# Designing a minibinder for FlgN

The target is the flagellar export chaperone FlgN from Desulfonatronovibrio.

Target sequence: MKIEAGLIRQKQALGLLYSLLEEEFSALLENSPQQVSSIEFSIQELIRQLMDEKEAIKKILTENSFADLNEYKNSLEQGENRIISEEIEDIKVLEEQCSHQAMKNNRIASALAEQSAGMLSFFYDSVTPRQQNVYSAQGRWNDKPSKHTGLLKGRM

Starting binder sequence: MSPELEELLEAARAFVKDPSPKNYEELMKALKKAEESGDDDEQVIIAILAFLTYIGTQFLFQLLS

Every structure and outcome here comes from computer prediction, not measurement.

## Step 1

Problem: With Tyr24 to Leu, Met28 to Arg and Ala50 to Thr, is the binder predicted to hold FlgN less or more avidly than at the start?

Solution: Less avidly. Binder Tyr24 lies across target Gln44, Ile47, Arg48 and Met51, whereas leucine reaches only Arg48, and Arg28 loosens the contact with target Gln44. These losses may outweigh Thr50's new hydrogen bond to target Asn106.

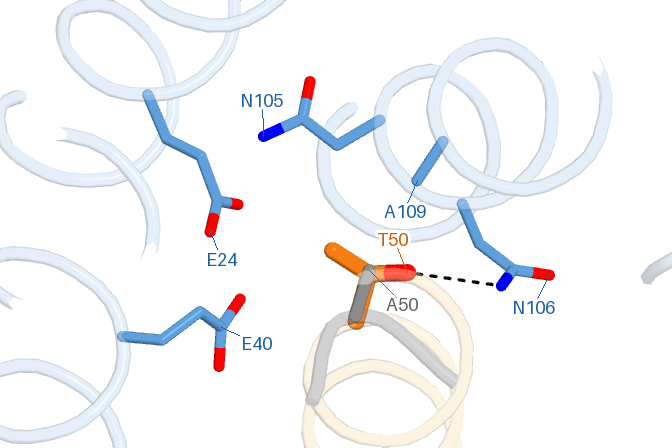
Ala50 to Thr, with the old side chain gray, the new one orange and target residues, including Glu40 and Asn106, blue. The close-ups each come from a single predicted structure, whose polar contacts are dashed; the description keeps to bonds found in a majority of the models.

## Step 2

Problem: Should we expect Met1 to Phe, Leu31 to Gln and Phe61 to Ile to keep, gain or lose binding?

Solution: Likely to lose a great deal. No reliable complex emerges, so the cause is uncertain. In the starting binder, Met1 touches target Phe122, Leu31 is peripheral, and Phe61 nestles among target Leu14, Glu95, Cys98 and Ser99.

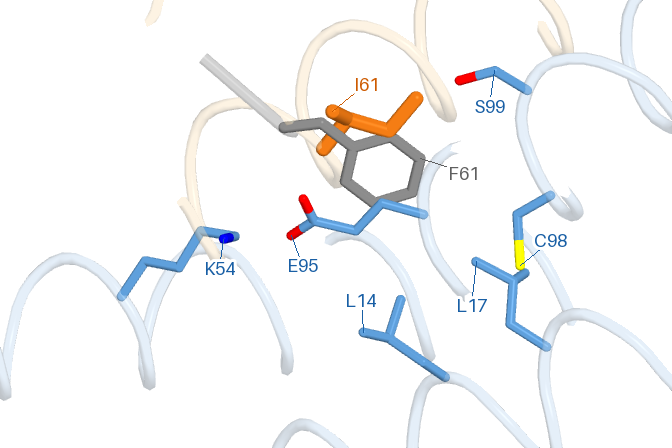
Phe61 to Ile, laid onto the earlier pose near target Leu14, Glu95 and Cys98.

## Step 3

Problem: Rank Tyr24 to Trp, Ala50 to Thr and Ser65 to Asn against the start: which design is predicted to bind more strongly?

Solution: The variant, by far, and it becomes the current lead. On helix 2, Trp24 keeps tyrosine's packing and adds a hydrogen bond to the backbone of target Gln44, while neighbouring binder Glu25 forms a salt bridge with target Arg48. On helix 3, Thr50 touches target Asn105 and Ala109 and hydrogen-bonds to target Asn106, which binder Phe51 releases. Asn65 finds no lasting partner. Since Thr50 also appears in step 1, it cannot guarantee a gain.

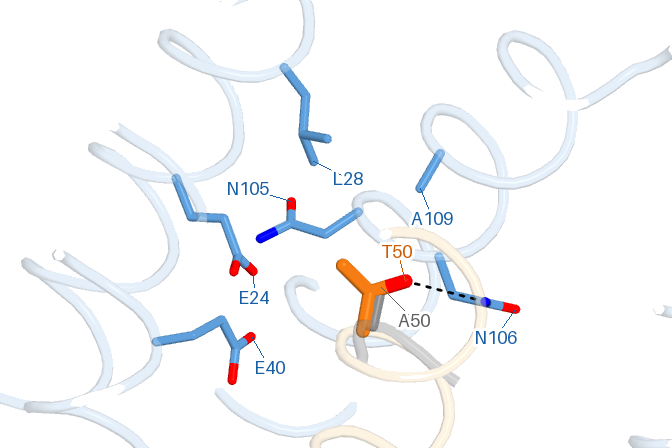
Ala50 to Thr beside target Asn105, Asn106 and Ala109.

## Step 4

Problem: Do Leu31 to Tyr, Ile48 to Val and Phe61 to Ile favour or disfavour predicted binding?

Solution: They strongly disfavour it. The binder sits differently, with residue 61 moving from target Glu95 to Ala102, Met103 and Asn106. The shorter Val48 loses target Leu120, perhaps loosening a hydrophobic patch, and Tyr31 only grazes FlgN.

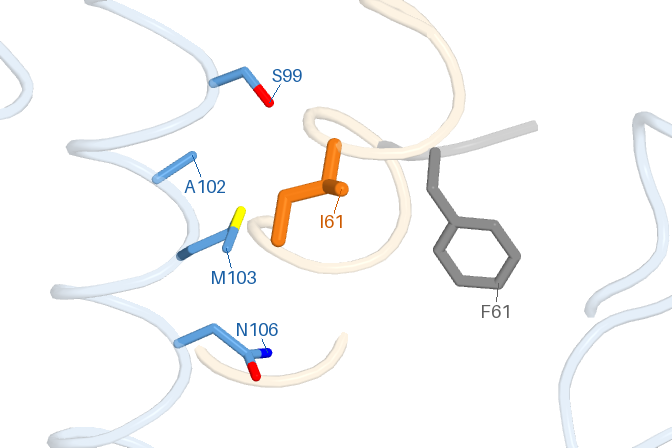
Phe61 to Ile near target Ala102, Met103 and Asn106, with the old binder laid onto the new pose.

## Step 5

Problem: What do you predict for target engagement after Met28 to Arg and Ile46 to Gln?

Solution: Probably much weaker engagement, with no dependable placement. In the current lead, Met28 rests on target Gln44, and Ile46 on target Pro33 and Val36. That nonpolar pair may suit glutamine's amide poorly.

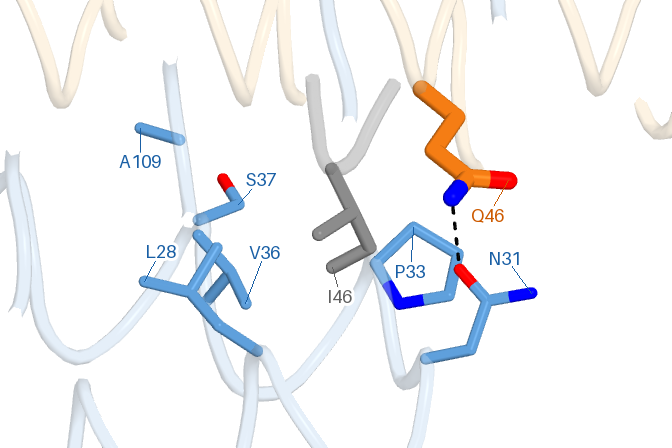
Ile46 to Gln near target Pro33 and Val36.

## Step 6

Problem: Do Glu42 to Pro and Ile46 to Gln improve predicted binding?

Solution: No, they bring a large regression, and the complex is again uncertain. Both original residues touch target Pro33. Gln46, shared with step 5, is a natural suspect, although proline could also disturb helix 3.

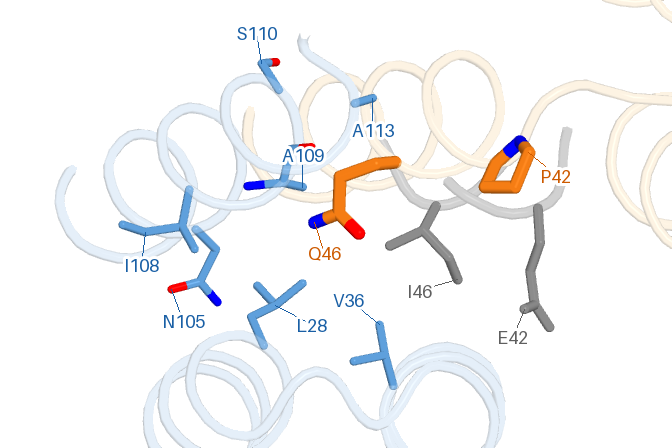
Ile46 to Gln and Glu42 to Pro, laid onto the earlier pose near target Leu28, Val36 and Ala109.

## Step 7

Problem: With Leu8 to Glu, Arg13 to Gly and Val16 to Leu, is modelled binding less or more avid?

Solution: Far less avid. All three helix 1 positions disengage: Glu8 gives up leucine's packing against target Phe123, and Gly13 loses arginine's hydrogen bond to the backbone of target Ser126. A carboxylate probably suits the aromatic surface poorly, and glycine may loosen the helix.

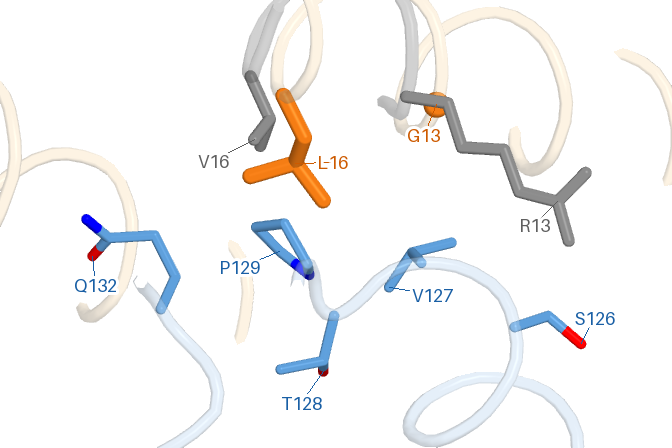
Val16 to Leu and Arg13 to Gly near target Ser126 and Val127.

## Step 8

Problem: Is a variant with Pro19 to Glu, Phe61 to Leu and Leu63 to Phe expected to keep, gain or lose binding?

Solution: Likely to lose heavily. Local packing hardly explains it: Leu61 still meets target Glu95, Phe63 still meets target Lys54, and Glu19 forfeits only a glancing contact. Elsewhere, binder Glu25 loses its salt bridge, which may contribute.

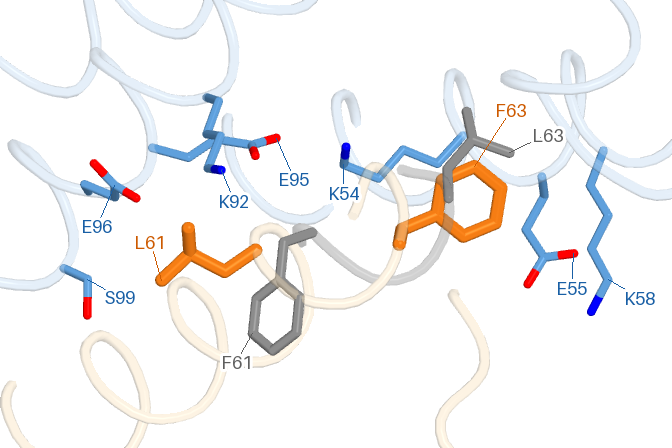
Leu63 to Phe and Phe61 to Leu beside target Lys54, Lys58 and Glu95.

## Step 9

Problem: Which should bind more strongly, the current lead or its variant with Pro19 to Arg and Leu63 to Arg?

Solution: The current lead, by a wide predicted margin. Arg19 merely brushes target Met51, and Arg63 abandons leucine's contact with target Lys54, possibly because like charges repel.

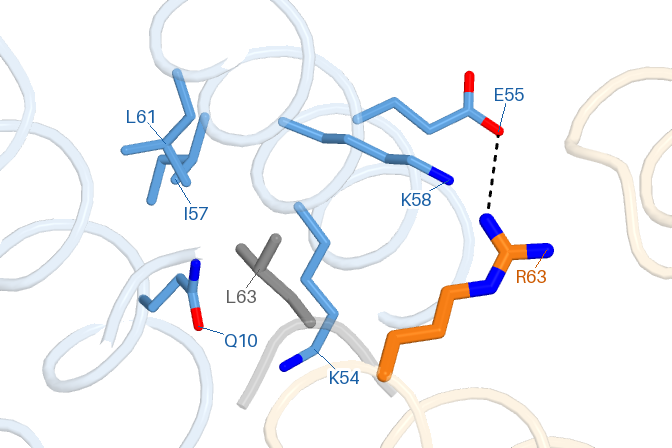
Leu63 to Arg near target Lys54 and Lys58.

## Step 10

Problem: Is computed binding favoured or disfavoured by Leu9 to His, Phe51 to Tyr and Thr53 to Phe?

Solution: Heavily disfavoured, with no trustworthy arrangement to inspect. In the current lead, Leu9 and Phe51 both lean on target Phe123, and Thr53 hydrogen-bonds to target Glu40. Phenylalanine lacks the hydroxyl for that bond, which is one possible cause.

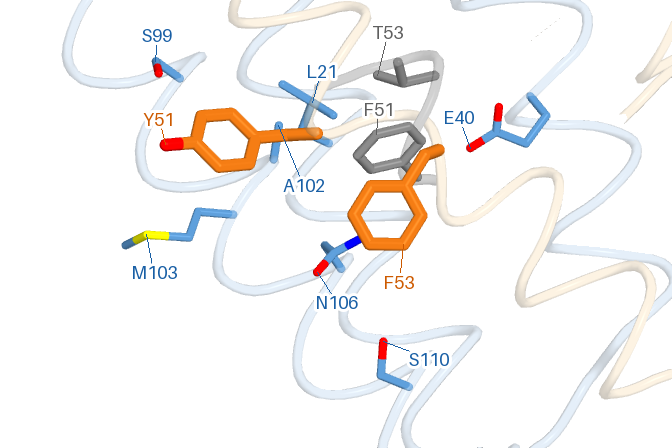
Phe51 to Tyr and Thr53 to Phe near target Glu40 and Asn106.

## Step 11

Problem: What consequence do you predict from Phe59 to Ile and Leu64 to Gly?

Solution: Probably stronger engagement, and both substitutions join the current lead. Residue 59 has no persistent target contact before or after. Gly64 trades packing against target Leu69 for a backbone hydrogen bond to target Lys54. Binder Thr57 and Asn65 gain hydrogen bonds to target Ser99 and Gln10, respectively. Glycine's flexibility may let the tail settle, although neither substitution is tested alone.

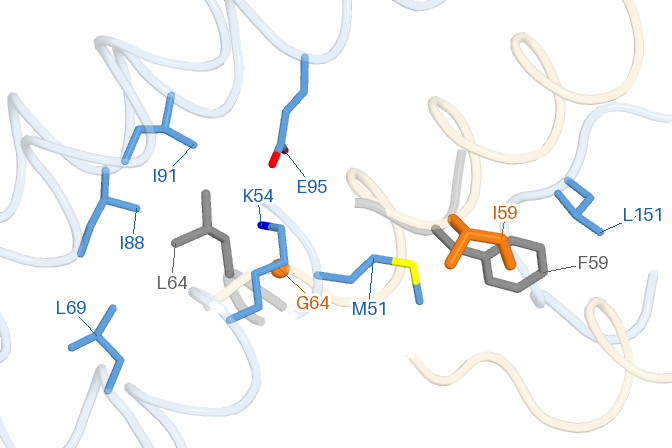
Leu64 to Gly and Phe59 to Ile with target Met51, Lys54 and Leu69.

## Step 12

Problem: Are Phe51 to Tyr, Ile55 to Ser and Ile59 to Arg a predicted improvement?

Solution: No, a regression. Tyr51 keeps phenylalanine's partners, Ser55 loses only faint contacts, and Arg59 reaches target Met51. The cost may lie in helix 1, where binder Leu8, Leu9 and Ala12 slip off target Phe123, Ser126 and Val127, respectively.

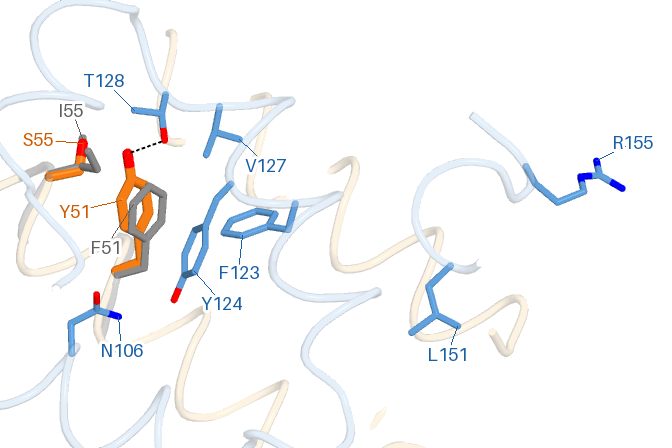
Phe51 to Tyr and Ile55 to Ser beside target Phe123, Tyr124 and Val127.

## Step 13

Problem: Would you expect less or more avid binding with Ala12 to Tyr and Ile46 to Val?

Solution: Much less avid, as modelled. Tyr12 retains target Val127, and Val46 retains target Pro33 and Val36. The altered sizes may act indirectly, since binder Glu25 loses its salt bridge and Ile48 leaves target Leu120.

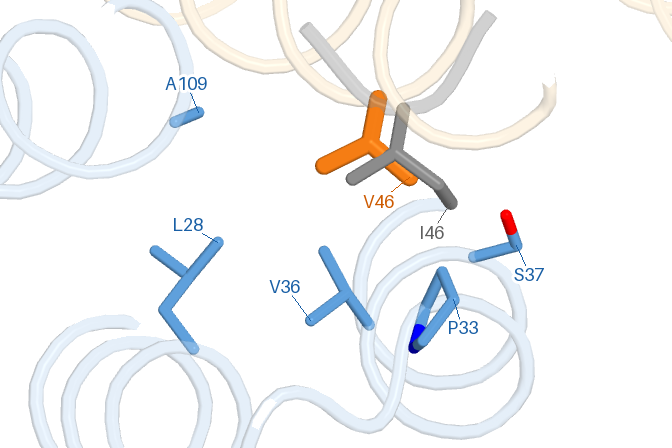
Ile46 to Val beside target Pro33 and Val36.

## Step 14

Problem: Are Leu9 to Tyr and Thr57 to His expected to keep, gain or lose binding?

Solution: Likely to lose it in part. Tyr9 adds target Phe122, and His57 adds target Leu17, Ile47 and Ala102. However, threonine's hydrogen bond to target Ser99 disappears, and binder Leu8 leaves target Phe123. The extra packing apparently fails to compensate.

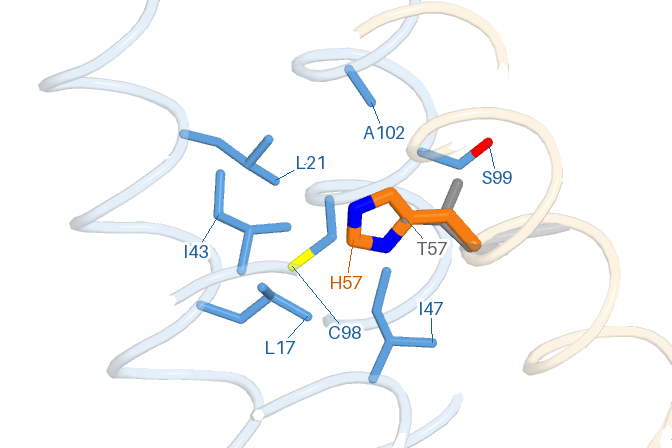
Thr57 to His among target Leu17, Ile47 and Ser99.

## Step 15

Problem: How does a variant with Met1 to Phe, Ala12 to Tyr and Leu49 to Tyr rank against the current lead?

Solution: The current lead is predicted to bind far more strongly. The binder shifts: residue 1 leaves target Met119 and Phe122 for Ala117, and residue 12 leaves target Val127 for Phe123, while Tyr49 stays on target Glu40. The added rings may crowd the fit.

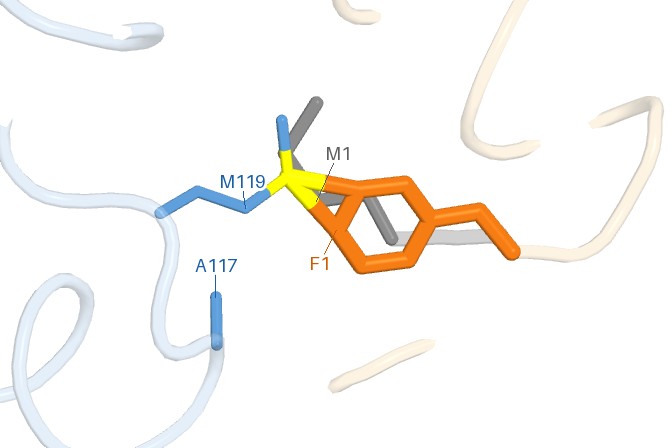
Met1 to Phe near target Ala117 and Met119, with the old binder laid onto the new pose.

## Step 16

Problem: Do Trp24 to Tyr and Phe61 to Leu favour or disfavour modelled binding?

Solution: They disfavour it greatly. Both positions keep their packing partners, but residue 24 loses its hydrogen bond to the backbone of target Gln44. With step 3, this suggests that tryptophan's ring NH matters, although losing the Phe61 ring may also cost.

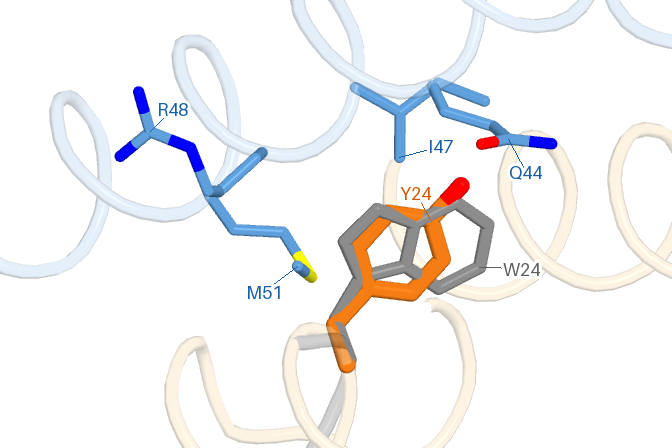
Trp24 to Tyr against target Gln44, Ile47, Arg48 and Met51.

## Step 17

Problem: How do you predict engagement responds to Leu49 to Thr and Leu60 to Asn?

Solution: Probably with little change, so the current lead stays. Thr49 still meets target Glu40, and Asn60 keeps target Leu50 and Lys54, though it loses target Met51 and a backbone hydrogen bond. These positions appear to tolerate modest polar side chains.

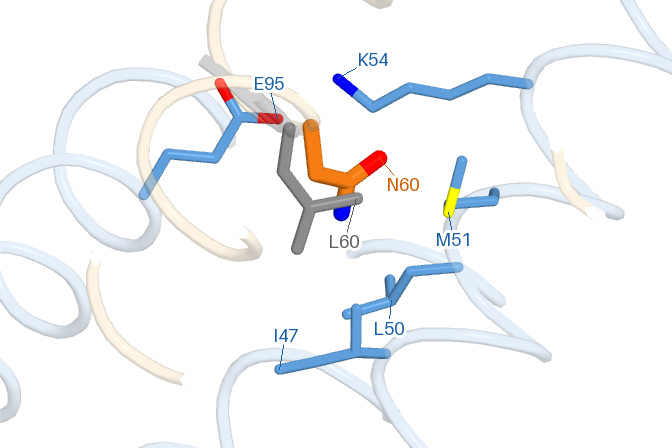
Leu60 to Asn beside target Leu50, Met51 and Lys54.

## Step 18

Problem: Do Ala47 to Glu and Ile55 to Gln improve computed binding?

Solution: No, it regresses sharply. Glu47 keeps alanine's contacts and adds hydrogen bonds to target Ser110 and Tyr124, but placing a charge against target Ala109 and Leu120 may cost more than these repay. Gln55 makes no lasting contact, and binder Glu25 loses its salt bridge.

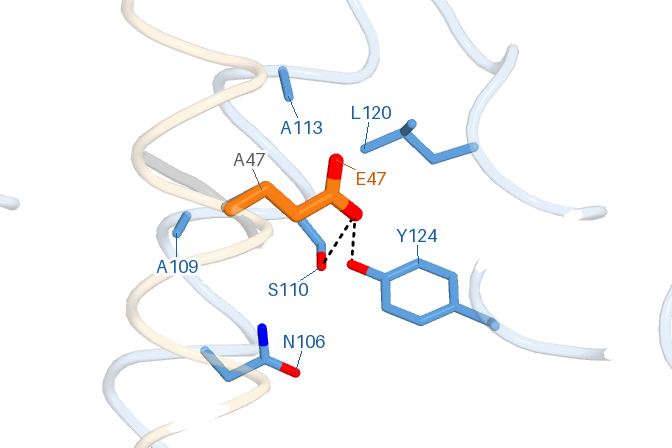
Ala47 to Glu among target Ser110, Leu120 and Tyr124.

## What FlgN wants from a binder

The best design comes from step 11 and is predicted to bind far better than the start. It carries Tyr24 to Trp, Ala50 to Thr, Phe59 to Ile, Leu64 to Gly and Ser65 to Asn.

Final sequence: MSPELEELLEAARAFVKDPSPKNWEELMKALKKAEESGDDDEQVIIAILTFLTYIGTQILFQLGN

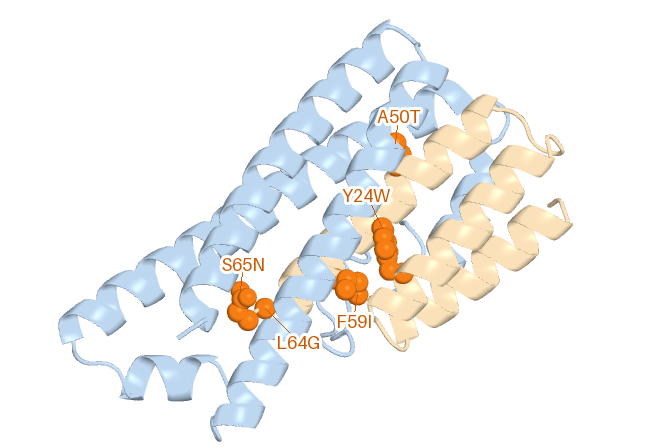
The final complex, with the target pale blue, the binder pale orange and the substituted side chains as orange spheres.

Because substitutions come in groups, individual preferences are inferences. The predictions favour tryptophan at binder position 24, spanning target Gln44 to Met51, with Glu25 beside it pairing with target Arg48. They favour nonpolar binder residues at 8, 9, 48 and 51 around target Phe123, isoleucine at 46 against target Pro33 and Val36, and phenylalanine at 61. Binder threonines at 50, 53 and 57 supply hydrogen bonds to target Asn106, Glu40 and Ser99, and glycine seems to suit position 64.

Binder positions 49 and 60 look more forgiving. The predictions argue against charge at 8, 47 or 63, bulky rings at 12, 53 or 57, and a polar or smaller side chain at 46.